User: How does an antibody grip a site crowded with polar and charged side chains that water already satisfies? The target is a bacterial MoaF-like domain-containing protein.

Target sequence: MTEKDRKLILDGKTIDYTYEGGWRFKVLFYNGLAAYQFLGDDGETVSNSNEDIPYNSRIIRDDLYHVVWHEKNIGDLVSLVIDTEKNRIHSAALLDYRGSKPILHFESGDIHDFSDE

Starting antibody Fv: VH: EVQLQESGPSLVKPSQTLSLTCSVTGDTKFSSILSWIRKFPGNKLEYMGYIDYRDRTYYHPSLKSRISITRDTSKNQYYLQLNSVTTEDTATYYCASSNLKVWGAGTTVTVSS VL: DIVLTQSPATLSVTPGDSVSLSCRASQSVDNYLHWYQQKSHESPRLLIKYASNLNSGIPSRFSGSGSGTDFTLSINSVETEDFGMYFCQQDDDYPATFGGGTKLEIK

Predicted structure:
């Protein structure tokens, strides 16, 4: 299995999760890329989205994934650990890293769904 | 599906402010970023800057002193202002979203006395 | 700013020919290199993203290759609708920049 094949292990999957602070996201992985919708607290209203974002991933162990994607156009970097055994995610993100006030987002959340598309 | 349309004057006098509007229809709430690009006579493209969904802006260093990009979310409109224009600002101006995947039709602006 | 140098400036071909267009970056842009087509009086159309990823709805006769500093757009069996300008664009480092373009014209 090549390094490229390992990086694509999430292709065809979706994840739906809510951070403990209330931010909800749906993410789709496809063709080595990611797309997401930010659904806010109500879980129904898309308030922001992005697509065609390169991602890298690895399996740490059964039921435990690590994925990173880099939104170069807006200066955001997201590292997400997906624990399907406990239905939790753990995120470290550097937001607005080209700006004057970058934000480190370090937060966990609950998985609502992690499935094949 | 998102659709973009630029509007504004086709002729601006030197030293005036060029003001353009990008009107966005379709799935407008979903865009992370709106960019402005211009194409000079001779087919040279220049990335001018962007505004994102958190109202953060980026401006090309050569334009930073005279460019402003803003938006009105209630109207789904984005605005470009370029101060103190010269004939060298004559170009076709485009707005684009979704990582430059979707472009407006473009509007040609001539700067002349 | 990262400079993208496209060559040749003009390619004259007969429909059915296969062609390759070059884009060279002044420093590595990894795979953050994209290709656009622009026909007369039209807005740019995204063809290839991230060096080799074909954009949805783009015919399979278009393909892209390369990484780092050297990139190629290939058109297998050029069709009459393919004539126009082709630009590469990078967004590895801001400001995003565009190449000077290659004009694909009928021979």
């Amino acid at each position: 299995m090549t390094e490229k094949d390992r990086k694509l292990i999430l292709d065809g999957k979706t994840i739906d999760y809510t951070y403990e602070g209330g931010w909800r996201f749906k993410v789709l992985f496809y063709n080595g890329l990611a797309a997401y919708q930010f659904l806010g607290d109500d879980g129904e209203t898309v308030s922001n989205s992005n697509e065609d974002i390169p991602y890298n991933s690895r399996i740490i162990r059964d039921d435990l994934y690590h994925v990173v994607w880099h939104e170069k156009n807006i200066g955001d970097l997201v590292s997400l650990v997906i624990d399907t055994e406990k239905n939790r995610i753990h995120s470290a993100a550097l937001l607005d890293y080209r700006g004057s006030k970058p934000i480190l987002h370090f937060e966990s959340g609950d998985i609502h769904d992690f499935s094949d598309e | 599906e998102v659709q973009l349309q630029e509007s504004g004057p086709s002729l601006v006098k030197p030293s005036q402010t060029l003001s353009l509007t990008c009107s966005v229809t379709g799935d407008t709430k979903f865009s992370s970023i709106l960019s402005w690009i211009r194409k000079f006579p001779g087919n040279k493209l220049e990335y001018m800057g962007y505004i994102d969904y958190r109202d953060r802006t980026y401006y090309h260093p050569s334009l930073k002193s005279r460019i402003s990009i803003t938006r009105d979310t209630s109207k789904n409109q984005y605005y470009l202002q370029l101060n103190s224009v010269t004939t060298e600002d004559t170009a076709t101006y485009y707005c684009a979203s979704s990582n430059l995947k979707v472009w407006g039709a473009g509007t040609t602006v001539t700067v002349s006395s | 700013d990262i400079v993208l140098t496209q060559s040749p400036a003009t390619l004259s071909v007969t429909p059915g020919d296969s062609v390759s267009l070059s884009c060279r970056a002044s420093q590595s842009v990894d795979n953050y290199l994209h290709w656009y087509q622009q026909k007369s009086h039209e807005s740019p159309r995204l063809l290839i993203k991230y060096a080799s990823n074909l954009n949805s709805g783009i015919p399979s006769r278009f393909s892209g290759s390369g990484s780092g500093t050297d990139f190629t757009l290939s058109i297998n069996s050029v069709e009459t609708e393919d004539f126009g300008m082709y630009f590469c664009q990078q967004d590895d480092d801001y400001p995003a920049t565009f190449g000077g373009g290659t004009k694909l014209e009928i021979k």

Reply: It has to replace that water with well-placed partners and cover whatever nonpolar surface is available. All structures and binding outcomes here are calculated, and only experiments could confirm them. Numbering runs sequentially along each chain; antibody residues are marked heavy or light, and the rest are the target's. The baseline is the best design so far.

User: Take heavy S31Q, Y50A and R56Y with light Y50N. Heavy S31 grazes N48 and S49, heavy Y50 hydrogen-bonds to R98, heavy R56 pairs with D76 and D96, and light Y50 lies against L33, D52 and P54.

Reply: This design is predicted to bind far more weakly. No reliable pose emerges; losing two rings and a charge together may be too much.

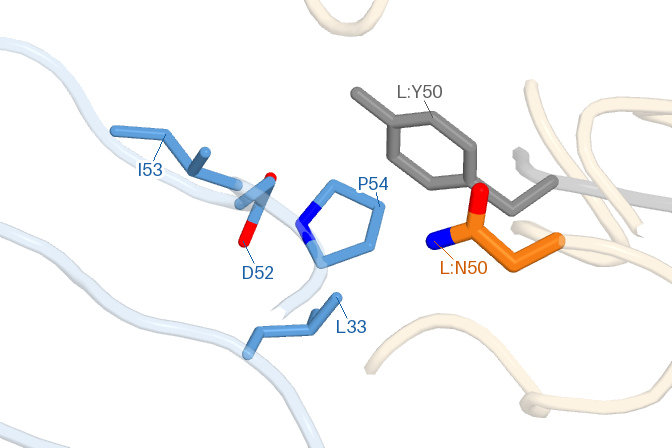
Light Y50N near L33, D52 and P54, with the old side chain gray, the new one orange and target residues blue. The close-ups each come from a single predicted structure, whose polar contacts are dashed; the text follows the consensus of the predictions, so the two can differ.

User: What about heavy I33M and N99K? The isoleucine touches N73 and I74, and the asparagine hydrogen-bonds to N73.

Reply: Predicted binding is essentially unchanged. Methionine keeps N73 and lysine bonds to the E51 backbone, but contacts with R98 disappear, perhaps cancelling any gain.

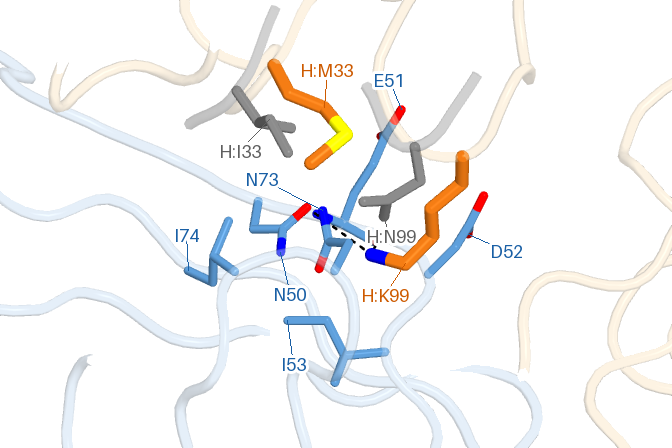
Heavy N99K and I33M near E51, N73 and I74.

User: And light Y50L with D92F? That tyrosine also hydrogen-bonds to the D52 backbone, and the aspartate forms a salt bridge with K72.

Reply: The pair underperforms in silico. Leucine still covers L33 and P54 but loses D52, as does heavy K101. Phenylalanine rests on K72 without pairing its charge. Nonpolar contact seems a poor substitute here.

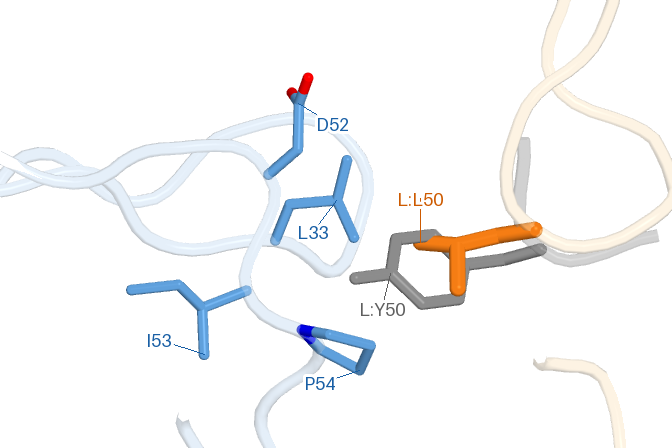
Light Y50L near L33, D52 and P54.

User: Suppose light Y50W joins heavy K29H, S32R and Y53L. Heavy K29 brushes V46 through N48, heavy S32 bonds to the S49 backbone, and heavy Y53 touches N48.

Reply: These are predicted to destabilize the complex severely. Without a dependable pose, crowding by tryptophan or arginine is only a guess.

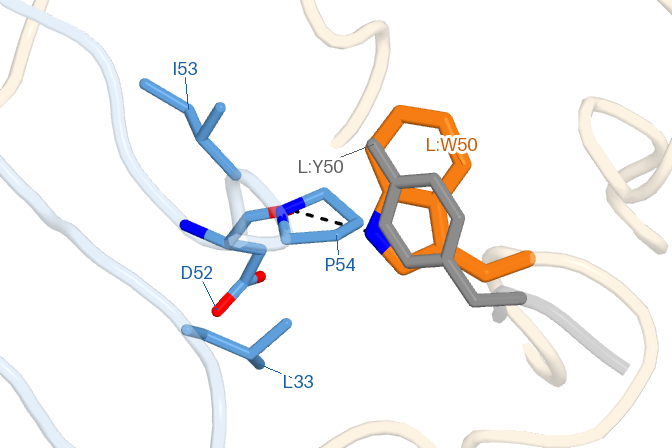
Light Y50W beside L33, D52 and P54.

User: How about light N31F and D91S? The asparagine has no lasting contact, and the aspartate hardly reaches K72.

Reply: This design is predicted to bind more tightly, and both changes enter the baseline. Phenylalanine settles against E3, R6 and P54, while serine stays marginal. The ring's added coverage is the likelier cause, though neither change is isolated.

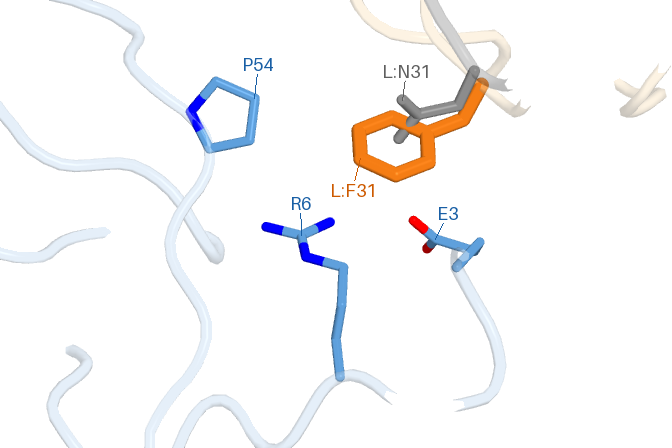
Light N31F near E3, R6 and P54.

User: Consider heavy I33V and R56Y with light N53T and S91T. Heavy I33 now touches N50 and I74, heavy R56 bridges D76 and D96, light N53 skims N31 and L33, and light S91 skims K72.

Reply: It ties with the baseline in silico. Valine keeps I74, and neither threonine adds contact. Tyrosine leans on D96 without the salt bridges, but heavy R54 picks up D76, possibly compensating.

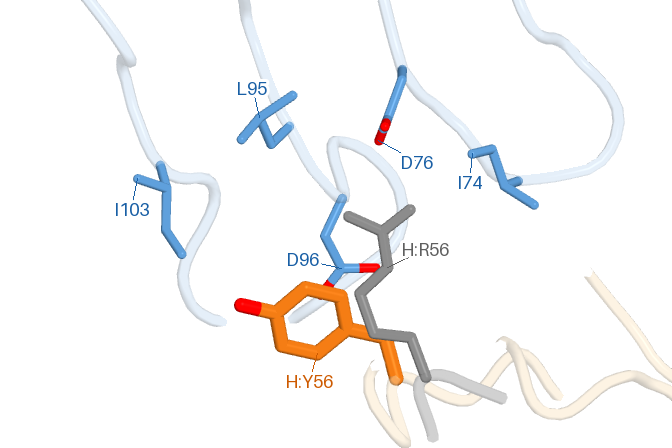
Heavy R56Y near D76, L95 and D96.

User: What of heavy S32P, D52T and Y53N with light N53I? Heavy S32 bonds to N48 and S49, heavy D52 grazes I74, heavy Y53 touches N48, and light N53 only skims the target.

Reply: The set is predicted to stabilize the complex and becomes the baseline. The pose shifts: proline meets N50 and I74, threonine covers I74, asparagine hydrogen-bonds to N48, and isoleucine reaches L33. Heavy F30 also settles along V46 through N48. Better coverage of the hydrophobic I74 and L33 plausibly helps.

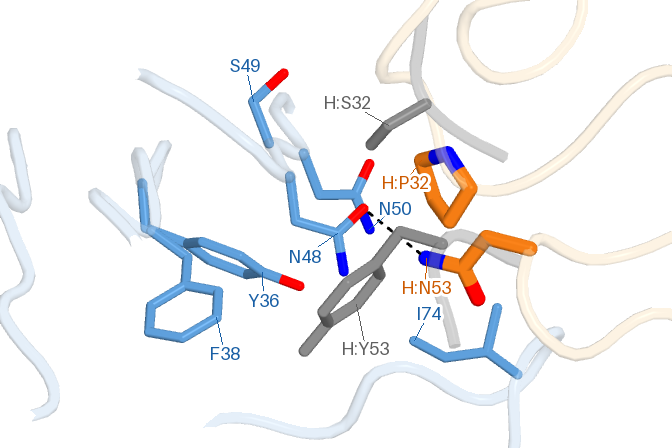
Heavy S32P and Y53N near N48, N50 and I74.

User: Then heavy Y50F and Y58Q? The first tyrosine hydrogen-bonds to R98 and the N73 backbone; the second rests on R98.

Reply: Computed binding holds steady. Phenylalanine stays on N73 without either bond, and glutamine scarcely reaches R98, so those interactions look dispensable.

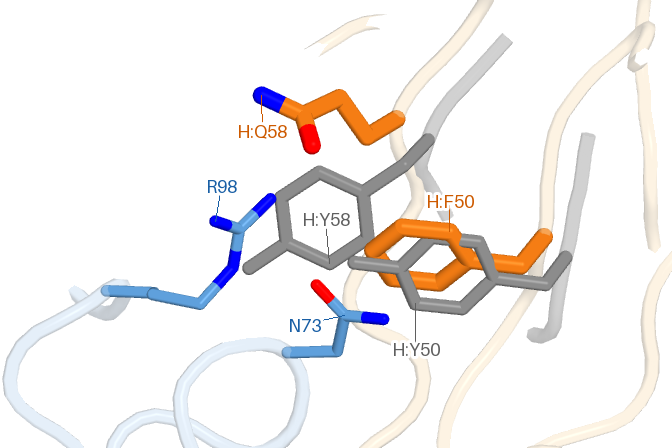
Heavy Y50F and Y58Q near N73 and R98.

User: What if heavy P32S, at the N50 and I74 contact, accompanies light F31D, where the ring covers P54?

Reply: Weaker binding is predicted. Serine bonds to S49 again, the pose moves, and heavy F30 leaves V46 through N48. Aspartate only brushes R6. The regained hydrogen bonds apparently cannot repay the lost packing.

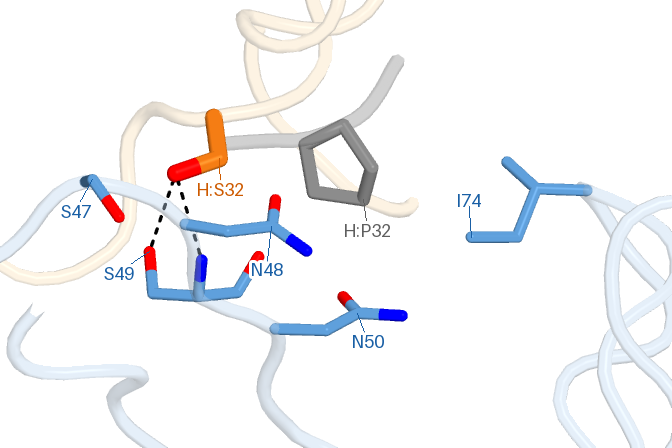
Heavy P32S near S49, N50 and I74.

User: Take heavy P32Y and N99R with light Y50M and I53W. Heavy P32 touches N50 and I74, heavy N99 bonds to the E51 backbone, and both light residues cover L33.

Reply: It underperforms by a wide margin in silico. No trustworthy pose remains to explain why, though three side chains grow considerably and light Y50 is replaced again.

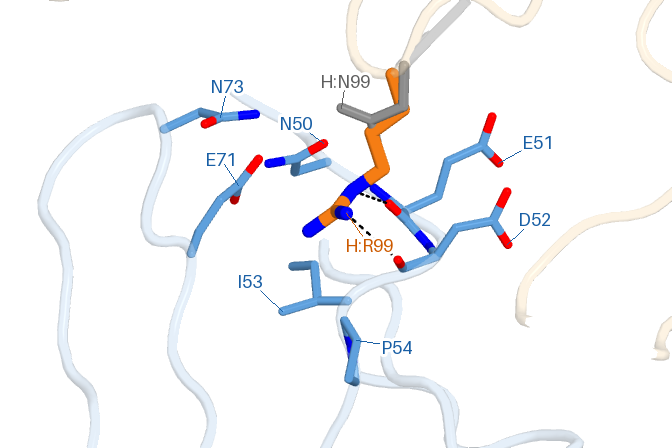
Heavy N99R near E51, D52 and N73.

User: How do heavy F30L and light Y32N fare? The phenylalanine lies along V46 through N48, its backbone bonded to that of S49, and the tyrosine rests on K72.

Reply: They are predicted to bind much more weakly. Leucine only grazes S49, and asparagine only grazes K72. Both rings probably supply breadth that smaller side chains lack.

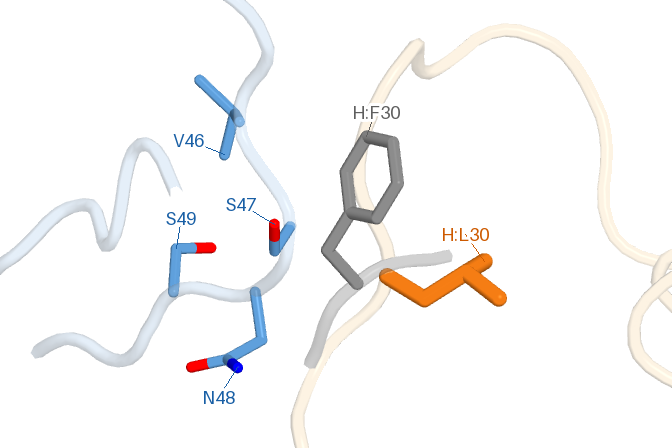
Heavy F30L beside V46 through S49.

User: And heavy F30T, at that same stretch, with light F31N at the P54 contact?

Reply: This pair is predicted to destabilize the complex. Threonine hardly meets S49, and asparagine finds no stable partner, again suggesting that ring packing matters.

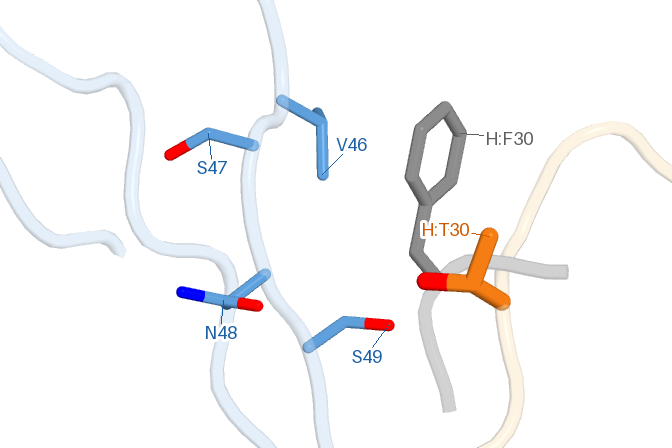
Heavy F30T beside V46 through S49.

User: What about heavy I33R and Y50S? Both old residues touch N73, and the tyrosine also bonds to R98.

Reply: The design underperforms the baseline in silico. Arginine keeps N73, but serine loses contact, and the heavy R54 bridge to D96 goes. Since phenylalanine is tolerated at heavy 50, the missing ring may matter, though arginine could share the blame.

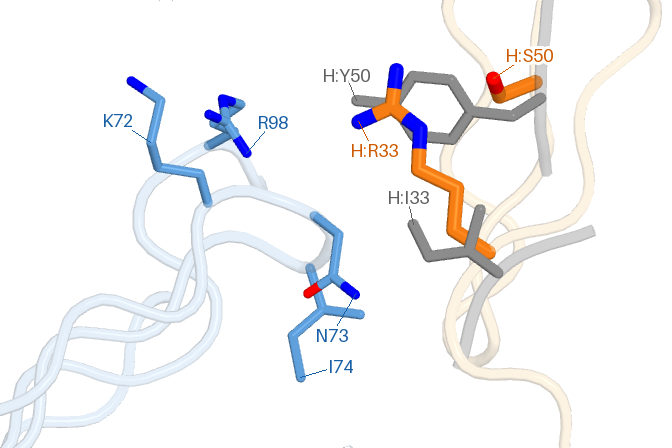
Heavy I33R and Y50S near N73, I74 and R98.

User: Suppose heavy P32Y, at N50 and I74, comes with light Y32H, at K72.

Reply: It is predicted to bind more weakly. Histidine still rests on K72, whereas the new tyrosine holds nothing consistently. Losing proline's compact fit is a plausible cause.

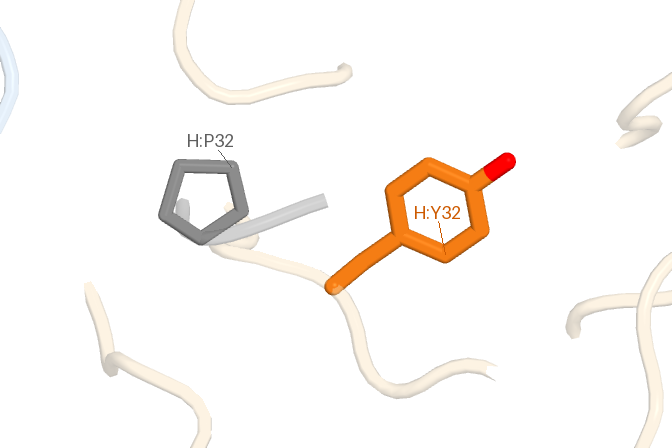
Heavy P32Y, with the old binder laid onto the new pose and no target residue close enough to draw.

User: And heavy I33T with S98D? The isoleucine touches N73, and the serine brushes E51.

Reply: Predicted stability stays about level. Threonine keeps N73 and aspartate hydrogen-bonds to it, perhaps merely replacing a bond to water.

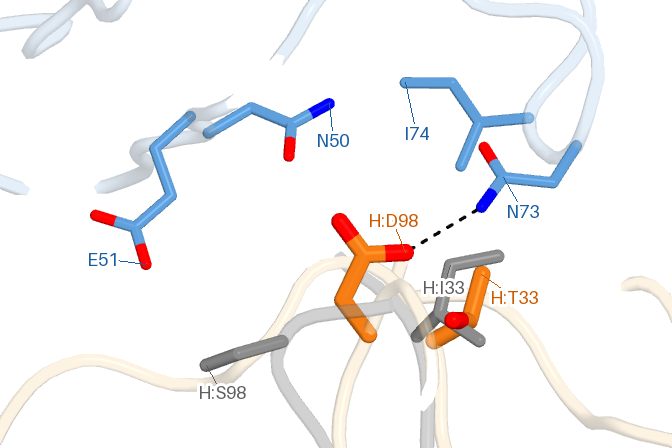
Heavy I33T and S98D near E51 and N73.

User: How about heavy D27S, where there is no lasting contact, with heavy I33F at N73?

Reply: It performs like the baseline in silico. Serine stays unengaged. Phenylalanine reaches N48, N50 and I74, but heavy P32 loses N50 and heavy Y50 loses N73, so contacts seem mostly redistributed.

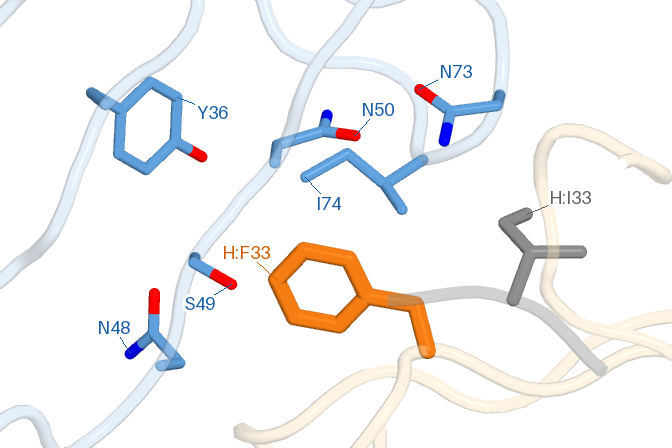
Heavy I33F near N48, N50 and I74.

User: What of heavy Y58F and S98A? The tyrosine rests on R98, and the serine grazes E51.

Reply: The complex is predicted to be less stable. Phenylalanine keeps R98 and alanine's backbone bonds to N73, while heavy P32, I33 and Y50 each lose an interaction. The contacts offer no clear cause.

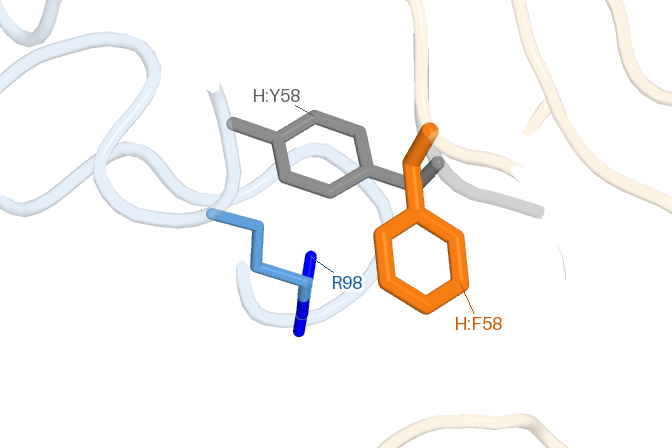
Heavy Y58F near R98, with the old binder laid onto the new pose.

User: Consider heavy I33A and L34W. The isoleucine touches N73, and the leucine has no regular target contact.

Reply: This design outperforms in silico and becomes the baseline. Alanine only skims N73 and I74, and tryptophan makes no steady contact. Heavy K29 gains S47 and S49, while heavy F30 leaves V46 through N48. The effect may be indirect, through reshaping of the first heavy loop.

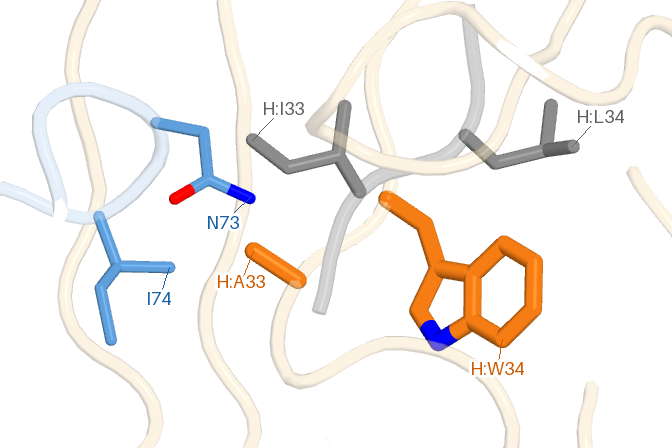
Heavy I33A and L34W near N73 and I74.

User: Which design is best overall?

Reply: That one, which is predicted to bind far more tightly than the start, with a confidently modelled interface. It carries heavy S32P, I33A, L34W, D52T and Y53N, plus light N31F, N53I and D91S.

Final sequence: VH: EVQLQESGPSLVKPSQTLSLTCSVTGDTKFSPAWSWIRKFPGNKLEYMGYITNRDRTYYHPSLKSRISITRDTSKNQYYLQLNSVTTEDTATYYCASSNLKVWGAGTTVTVSS VL: DIVLTQSPATLSVTPGDSVSLSCRASQSVDFYLHWYQQKSHESPRLLIKYASILNSGIPSRFSGSGSGTDFTLSINSVETEDFGMYFCQQSDDYPATFGGGTKLEIK

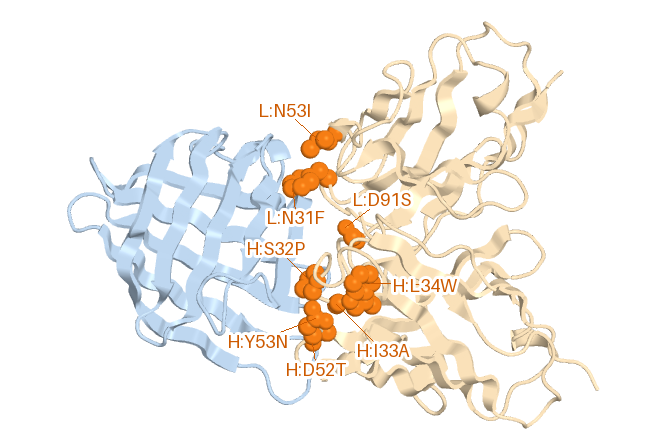
The whole final complex, with the target pale blue, the binder pale orange and side chains that differ from the start as orange spheres.

User: So what does this target want from a binder?

Reply: The predictions favor rings over its exposed surface: light F31 on P54 and the nearby T2, E3 and R6, light Y50 on L33, D52 and P54, light Y32 on K72, an aromatic at heavy 50, and heavy F30, which ends up against E51. Compact heavy P32 and T52 suit I74, and light I53 suits L33.

Around these, the favored design bonds heavy N53 to N48 and the heavy K29 and F30 backbones to S49. It also matches charges: heavy K101 with E51 and D52, light K49 with D52, heavy R54 and R56 with the D76 and D96 patch, and light D92 with K72. Heavy 33 accepts varied side chains, with alanine favored alongside heavy W34.

Because changes come in groups, individual roles remain inferences. Still, the predictions argue against replacing light Y50, putting bulk at heavy 32, or trading the rings at heavy 30, heavy 50 and light 31 for smaller side chains.